The target is the glucose PTS transporter subunit EIIB from Actinomycetes.

Target sequence: MSKAADLLAGLGGSDNIVEIEPCITRLRTEVENPSLVDEKALKAAGAHGVVVAGSVVQVIVGPEADTLAEDIEDLR

Starting minibinder sequence: SPEIEREVRRDVEDAAKDALEYGRRQAKKMGGKEAARFMREMKAWIKRRKPEMLPRQIKRREELAARRAAAQQ

Predicted starting complex, target first:
Amino acid sequence: MSKAADLLAGLGGSDNIVEIEPCITRLRTEVENPSLVDEKALKAAGAHGVVVAGSVVQVIVGPEADTLAEDIEDLR
Amino acid sequence: SPEIEREVRRDVEDAAKDALEYGRRQAKKMGGKEAARFMREMKAWIKRRKPEMLPRQIKRREELAARRAAAQQ
């Protein structure tokens, strides 16, 4: 399993992601159902932190954020 | 939208702080001169990336807001 695939699963899968965009070291996502977001799974996938505000979920992944966002988009 | 612009600026500043913190953690694994050079390069990279992110993220969020508004009609 790739890091991108693990992060996608932790965000609740492709159907749960409305939008995903990288920002420096963060993946900023908008999700349909925040209840499907598994913070423990995201941290196990290598996230340094997770910030949740309503339907906006930001995953702190470090300098790979651009690459990870592209990889996640490719898996969707 | 002024609200989206404020939100993006805040998010970008928070992401820049995270990047500096990441850099400091990596620098602790290095020798003094190597650590100093690494931190200078990291700060320069962050300084370049911040203004690149602003217009891209504002545009994407305005597009998302427009799609959501249309879906609510």

All structures and changes in binding described here are computed predictions, not measurements.

## Mutant 1

Q: Is binding impaired by changing the binder's arginine 60 to glutamine?

A: Yes, predicted binding is impaired. In the starting design, Arg60 on helix 2 forms salt bridges with the target's Glu19 and Glu21 and hydrogen bonds to the backbone of its Ile20. The mutant cannot be placed reliably on the target, but a shorter, neutral side chain probably serves this acidic strand poorly. The starting sequence remains the working design.

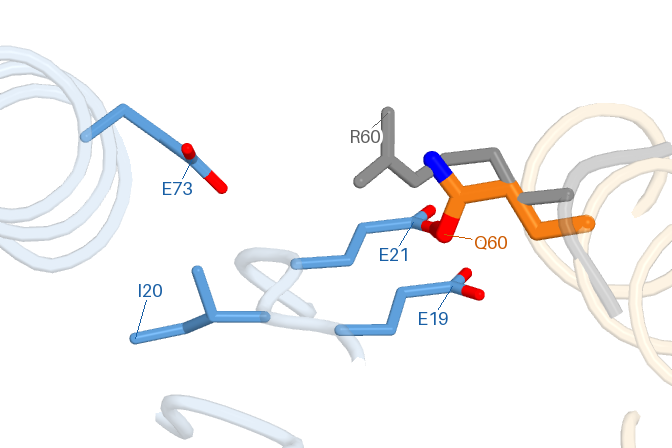
Arginine 60 to glutamine near target Glu19, Ile20, Glu21 and Glu73, with the old side chain gray, the new one orange and target residues blue. Each close-up shows one of several predicted models, with close polar atoms joined by dashes; the description keeps to bonds found in a majority of the models.

## Mutant 2

Q: Can alanine 15 to tyrosine, with tyrosine 22 to serine, be regarded as beneficial for engaging the target?

A: No, the pair is predicted to be highly detrimental. On helix 1, Ala15 nestles against the target's Cys23, Ile24 and Arg26, while Tyr22 rests on target Pro63. No dependable complex emerges. Crowding at position 15 and loss of the ring at position 22 are both plausible causes.

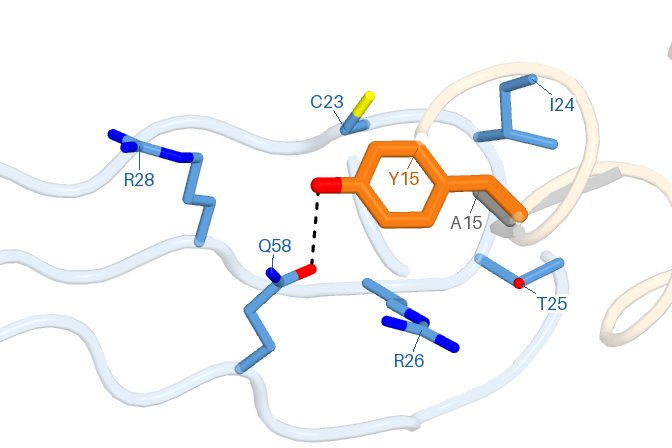
Alanine 15 to tyrosine, with target Cys23 through Arg26, Arg28 and Gln58.

## Mutant 3

Q: If alanine 15 to valine and alanine 19 to valine were combined, would binding suffer?

A: Yes, modelled binding would suffer greatly. Both alanines face the target's Cys23 to Arg26 segment, with Ala19 against its Thr25. The new arrangement is uncertain, but branched valines may hold helix 1 away from this loop, and they also favor a helix less than alanine does.

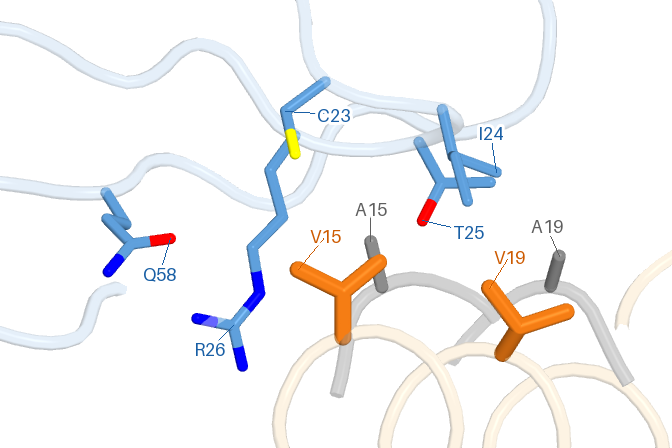
Alanines 15 and 19 to valine, with target Cys23 through Arg26 and Gln58.

## Mutant 4

Q: Would alanine 15 to glutamate, with arginine 60 to glutamine, be a gain or a loss for binding?

A: A predicted loss, with no trustworthy bound structure. Glutamine 60 is already unfavorable alone, presumably for giving up the salt bridges to target Glu19 and Glu21, so this result says little about glutamate at position 15.

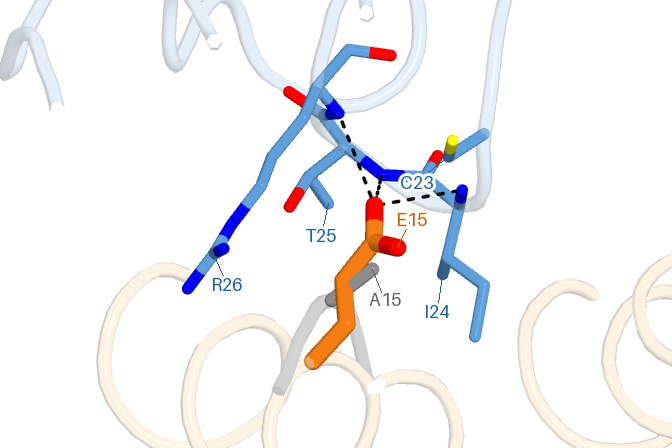
Alanine 15 to glutamate, with target Cys23 through Arg26.

## Mutant 5

Q: Is the glutamate 7 to glutamine mutant going to bind the target worse?

A: No, it is expected to bind about equally. Neither side chain keeps a lasting hold on the target, so this charge on helix 1 appears dispensable. Some contacts shift elsewhere, and the replacement is not kept.

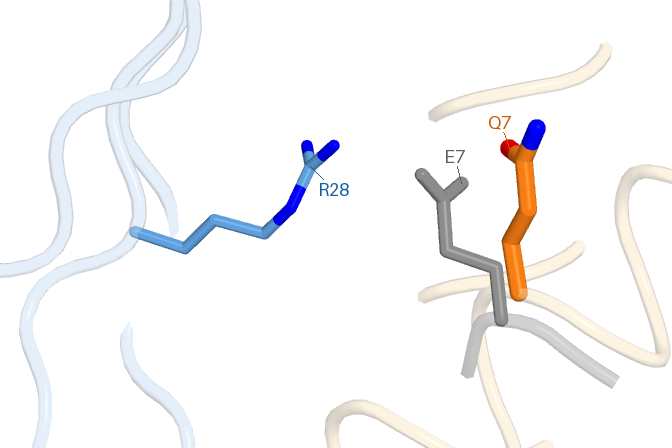
Glutamate 7 to glutamine, with target Arg28.

## Mutant 6

Q: Is binding impaired by aspartate 11 to tyrosine together with arginine 49 to lysine?

A: No, predicted binding is preserved. Asp11's salt bridge to target Arg28 gives way to a ring lying against the target's Cys23, Arg26, Arg28 and Gln58, while Lys49 maintains the bridge to target Asp66. The binder's Val12 and Ala15 lose touch with target Cys23, so gains and losses may cancel. The working design is unchanged.

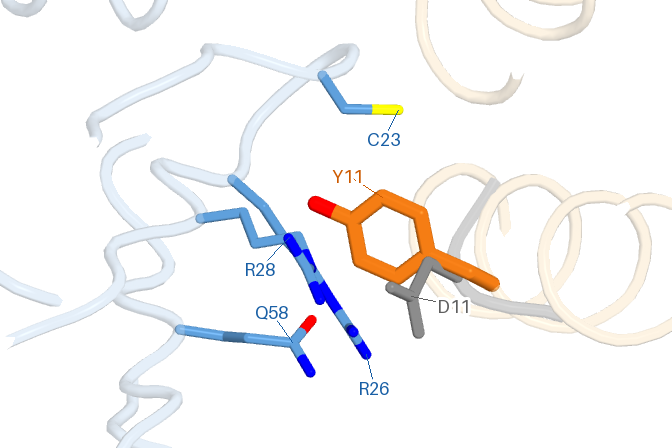
Aspartate 11 to tyrosine, with target Cys23, Arg26, Arg28 and Gln58.

## Mutant 7

Q: Can alanine 19 to glycine be regarded as beneficial for engaging the target?

A: No, it is computed to be inconsequential. The methyl group that touches target Thr25 disappears, and the glycine backbone hydrogen bonds to that residue instead. The exchange seems even, and alanine stays.

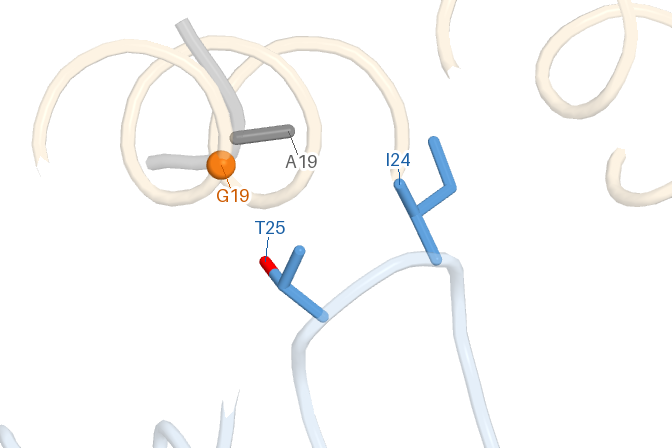
Alanine 19 to glycine, with target Ile24 and Thr25.

## Mutant 8

Q: If the replacement of lysine 50 to phenylalanine were made, would binding suffer?

A: Yes, predicted binding would suffer. Lys50 on helix 2 only grazes target Ile24, and the mutant's position on the target is unresolved. The contacts do not explain this loss.

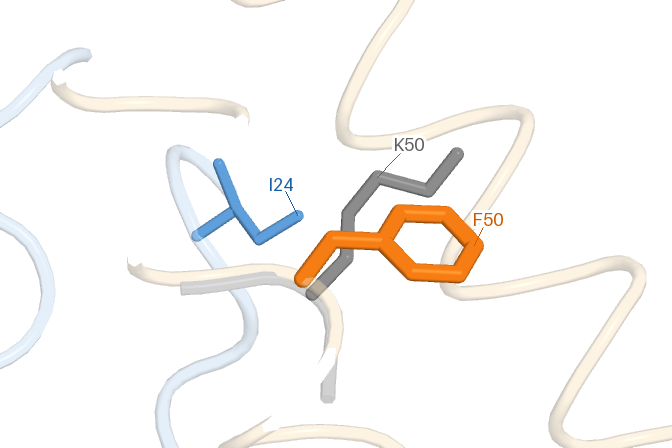
Lysine 50 to phenylalanine, with target Ile24.

## Mutant 9

Q: Would arginine 25 to isoleucine be a gain or a loss for binding?

A: Neither one, as modelled. Arg25 on helix 1 merely brushes target His48, and isoleucine makes no persistent contact, so there seems little to lose here. The replacement is set aside.

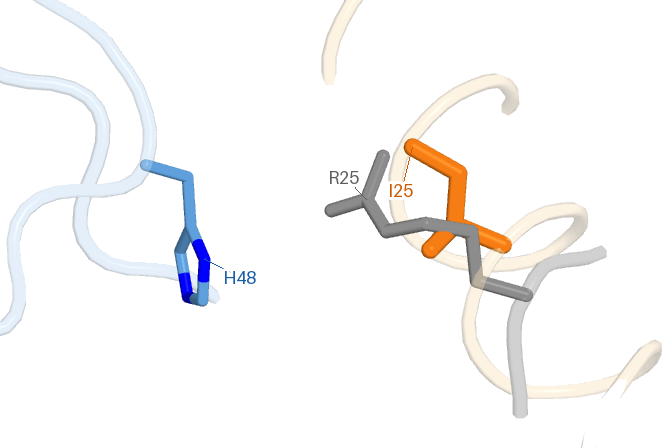
Arginine 25 to isoleucine, with target His48.

## Mutant 10

Q: Is the alanine 15 to aspartate mutant going to bind the target worse?

A: No, about equally, by prediction. Aspartate retains alanine's packing and hydrogen bonds to the target backbone at Ile24, Thr25 and Arg26, as well as to the Thr25 side chain. A short carboxylate suits the backbone amides of a loop, which may explain why the extra size is tolerated. However, binder Asp11 loses its bridge to target Arg28 and binder Val12 leaves target Cys23, perhaps offsetting the new bonds. The working design keeps alanine.

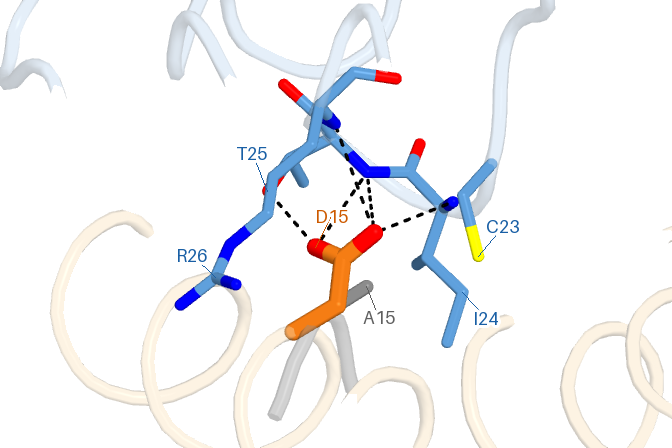
Alanine 15 to aspartate, with target Cys23 through Arg26.

## Mutant 11

Q: Is binding impaired by alanine 16 to proline with leucine 64 to phenylalanine?

A: Yes, computed binding is impaired. Ala16 lies at the fringe of target Ile24, and Leu64 skims the target's Val18, Glu19 and Glu30. Without a reliable complex, the cause is open: proline may distort helix 1, or the larger ring may fit poorly against the target's strands.

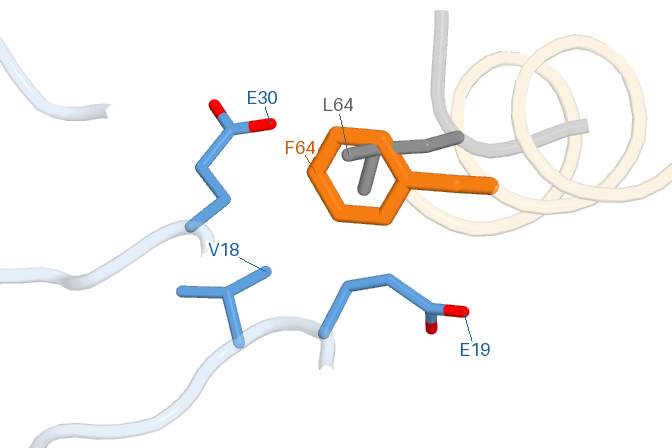
Leucine 64 to phenylalanine, with target Val18, Glu19 and Glu30.

## Mutant 12

Q: Can aspartate 11 to histidine, with leucine 64 to phenylalanine, be regarded as beneficial?

A: No, the pair is predicted to be detrimental, and its binding geometry is unclear. Histidine removes the charge that pairs with target Arg28, although mutant 6 tolerates that removal. Phe64 appears in both this mutant and the previous one, which casts suspicion on it without isolating its effect.

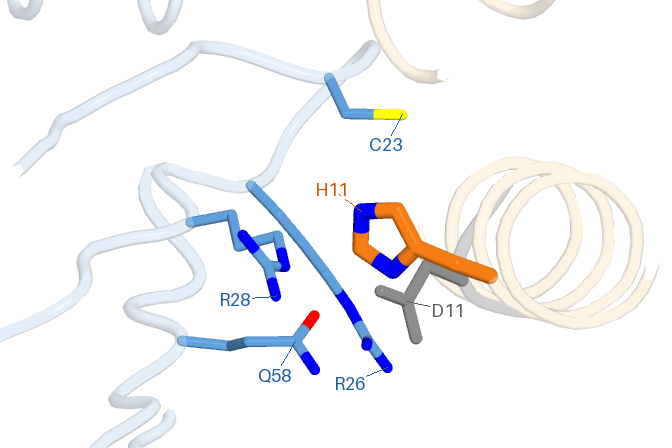
Aspartate 11 to histidine, with target Cys23, Arg26, Arg28 and Gln58.

## Mutant 13

Q: If the replacement of arginine 25 to asparagine were made, would binding suffer?

A: No, it is expected to hold steady. Like isoleucine, asparagine gives up the faint contact with target His48. A polar and a nonpolar replacement behave alike, suggesting that this position contributes little. Arginine stays.

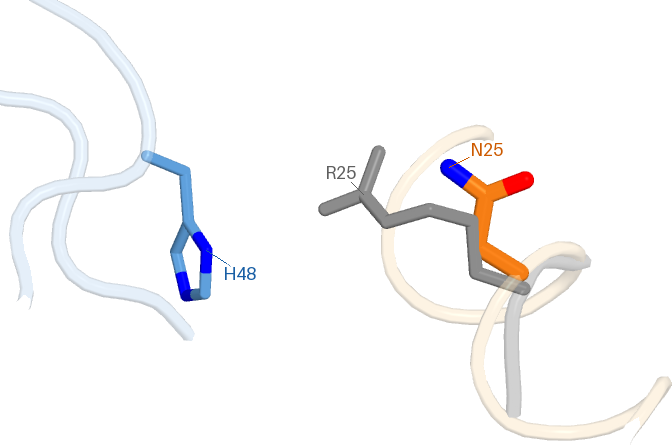
Arginine 25 to asparagine, with target His48.

## Mutant 14

Q: Would alanine 15 to leucine, with leucine 64 to histidine, be a gain or a loss for binding?

A: A large predicted loss, leaving no credible placement. Leucine adds bulk beside the target's Cys23 to Arg26 segment without aspartate's capacity for hydrogen bonds. The result echoes those with tyrosine and valine at position 15, though each has a companion replacement, here beside target Glu19 and Glu30, that may share the blame.

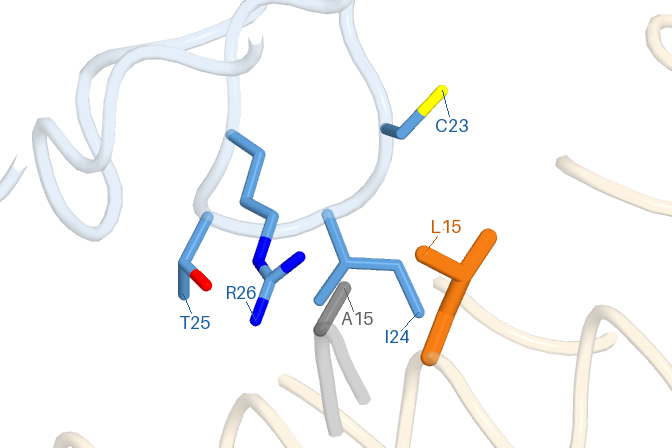
Alanine 15 to leucine, with target Cys23 through Arg26.

## Mutant 15

Q: Is the mutant combining arginine 49 to lysine and glutamine 57 to asparagine going to bind worse?

A: No, it is predicted to bind far better. Lys49 preserves the salt bridge to target Asp66. Asn57, also on helix 2, keeps glutamine's contact with target Glu21 and its hydrogen bond to the backbone of target Pro22, but no longer reaches the neighboring Cys23.

Nearby, binder Arg56 now bonds to the same Pro22 backbone and pairs with Asp66. The shorter side chains may give it room, apparently outweighing the lost bridges from binder Arg60 to target Glu21 and from binder Arg67 to target Glu19. Binder Asp11 also comes close to the like-charged Glu21. Neither replacement is tested alone, and both enter the working design.

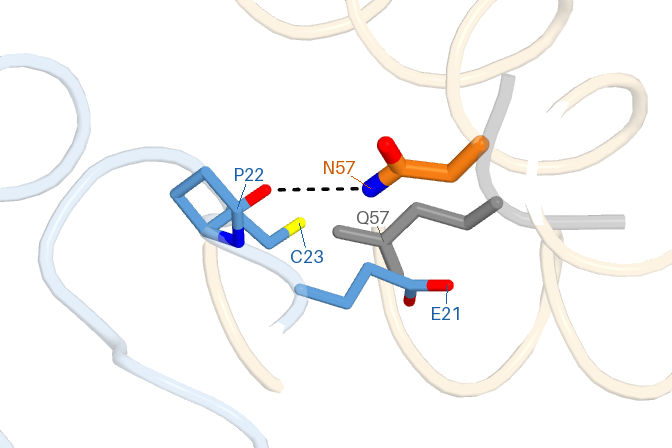
Glutamine 57 to asparagine, with target Glu21, Pro22 and Cys23.

## Mutant 16

Q: Is binding impaired by isoleucine 58 to leucine?

A: Not at all; predicted binding is enhanced. Neither residue has a sustained contact with the target, so the effect is probably indirect. Leucine favors helices more than isoleucine and may steady helix 2 beside Asn57. The close approach of binder Asp11 to target Glu21 also disappears, which may ease repulsion. Leu58 joins the working design.

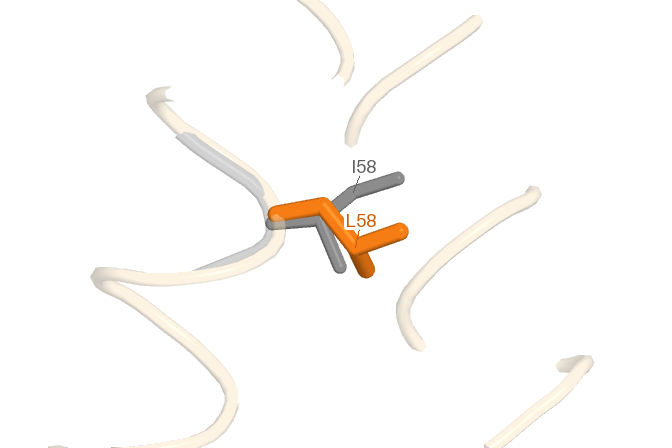
Isoleucine 58 to leucine, with no target residue close enough to draw.

## Mutant 17

Q: Can proline 51 to valine, with lysine 59 to arginine, be regarded as beneficial?

A: No, the pair is modelled as inconsequential. Both helix 2 positions stay off the interface. Elsewhere, binder Lys49 gains contact with target Ile24 while binder Trp45 loses it with target Thr25, among other shifts that seem to balance. Neither replacement is kept.

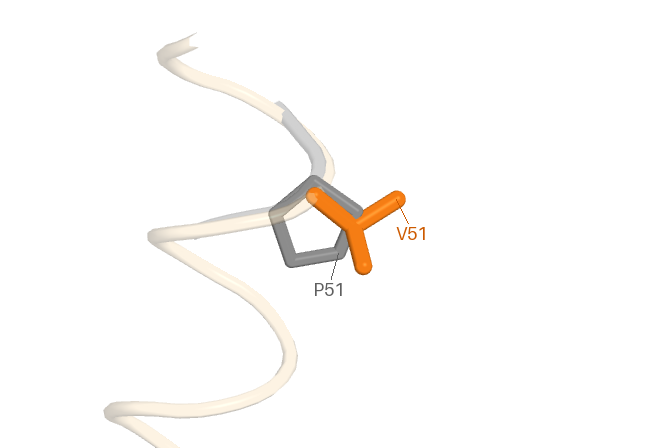
Proline 51 to valine, with no target residue near enough to show.

## Mutant 18

Q: If the replacement of alanine 70 to leucine were made, would binding suffer?

A: No, predicted binding would hold steady. Near the end of helix 2, neither residue engages the target, so the added nonpolar surface apparently finds no partner. Alanine stays.

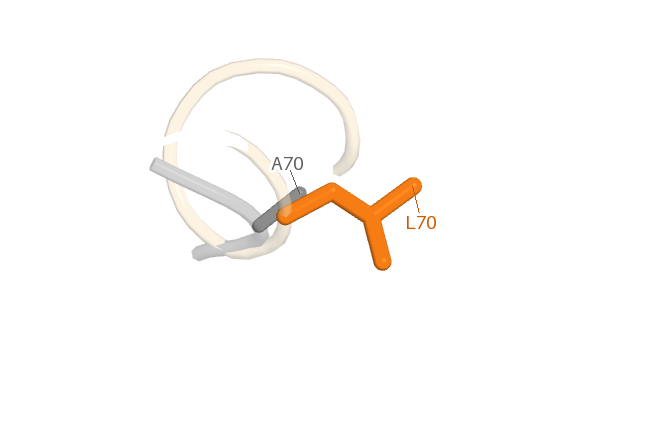
Alanine 70 to leucine, with no target residue within drawing range.

## Mutant 19

Q: Would arginine 10 to glutamine, with arginine 56 to lysine, be a gain or a loss for binding?

A: A predicted loss. Position 10 has no stable target contact either way, but Lys56 reproduces neither of Arg56's links to target Pro22 and Asp66. Binder Arg60 also lets go of target Glu19 and Ile20. Arginine's broad guanidinium group probably spans partners that lysine cannot, although a contribution from Gln10 is not excluded. Both replacements are discarded.

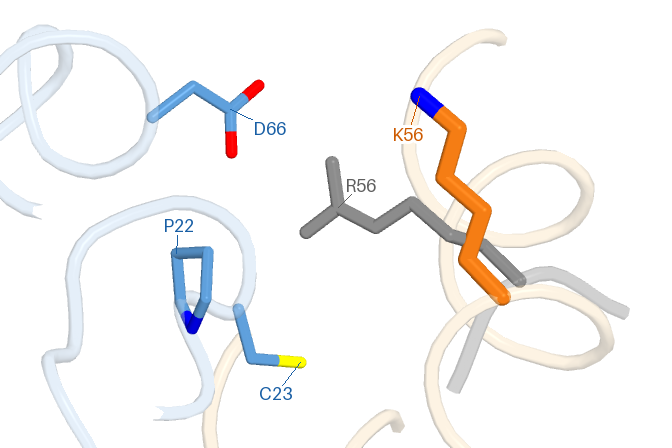
Arginine 56 to lysine, with target Pro22, Cys23 and Asp66.

## What the predictions favor

The best design is mutant 16, which carries arginine 49 to lysine, glutamine 57 to asparagine and isoleucine 58 to leucine. It is predicted to bind far better than the start, with a confidently modelled interface.

Final sequence: SPEIEREVRRDVEDAAKDALEYGRRQAKKMGGKEAARFMREMKAWIKRKKPEMLPRNLKRREELAARRAAAQQ

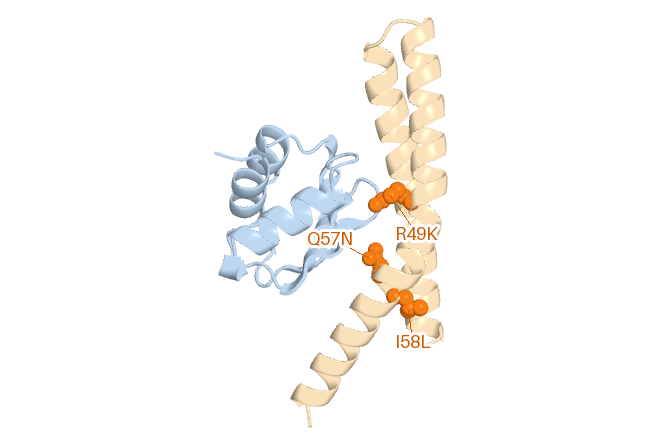
The whole final complex, with the target pale blue, the binder pale orange and side chains that differ from the start as orange spheres.

On helix 1, the predictions favor small residues at positions 15 and 19 against the target's Cys23 to Arg26 segment. Alanine serves at both, with aspartate tolerated at 15 and glycine at 19. Around them, binder Asp11 and Asp18 pair with target Arg28 and Arg26, respectively. The binder's aromatic Tyr22 and Trp45 cover target Pro63, and its Met53 lies on target Cys23 and Ile24, though none of these is tested individually.

On helix 2, they favor positive side chains facing the target's acids: Lys49 and Arg56 toward Asp66, Arg60 toward Glu19, Arg61 toward Glu21 and Arg68 toward Glu30. Arginine appears especially suitable at 56 and 60, where it also bonds to the target backbone. A short amide at 57, in combination with Lys49, and a leucine at 58 complete the preferred arrangement.

The predictions argue against glutamine at 60 and phenylalanine at 50. On the evidence of paired replacements only, they also discourage larger hydrophobic residues at 15, lysine at 56, proline at 16 and aromatic rings at 64.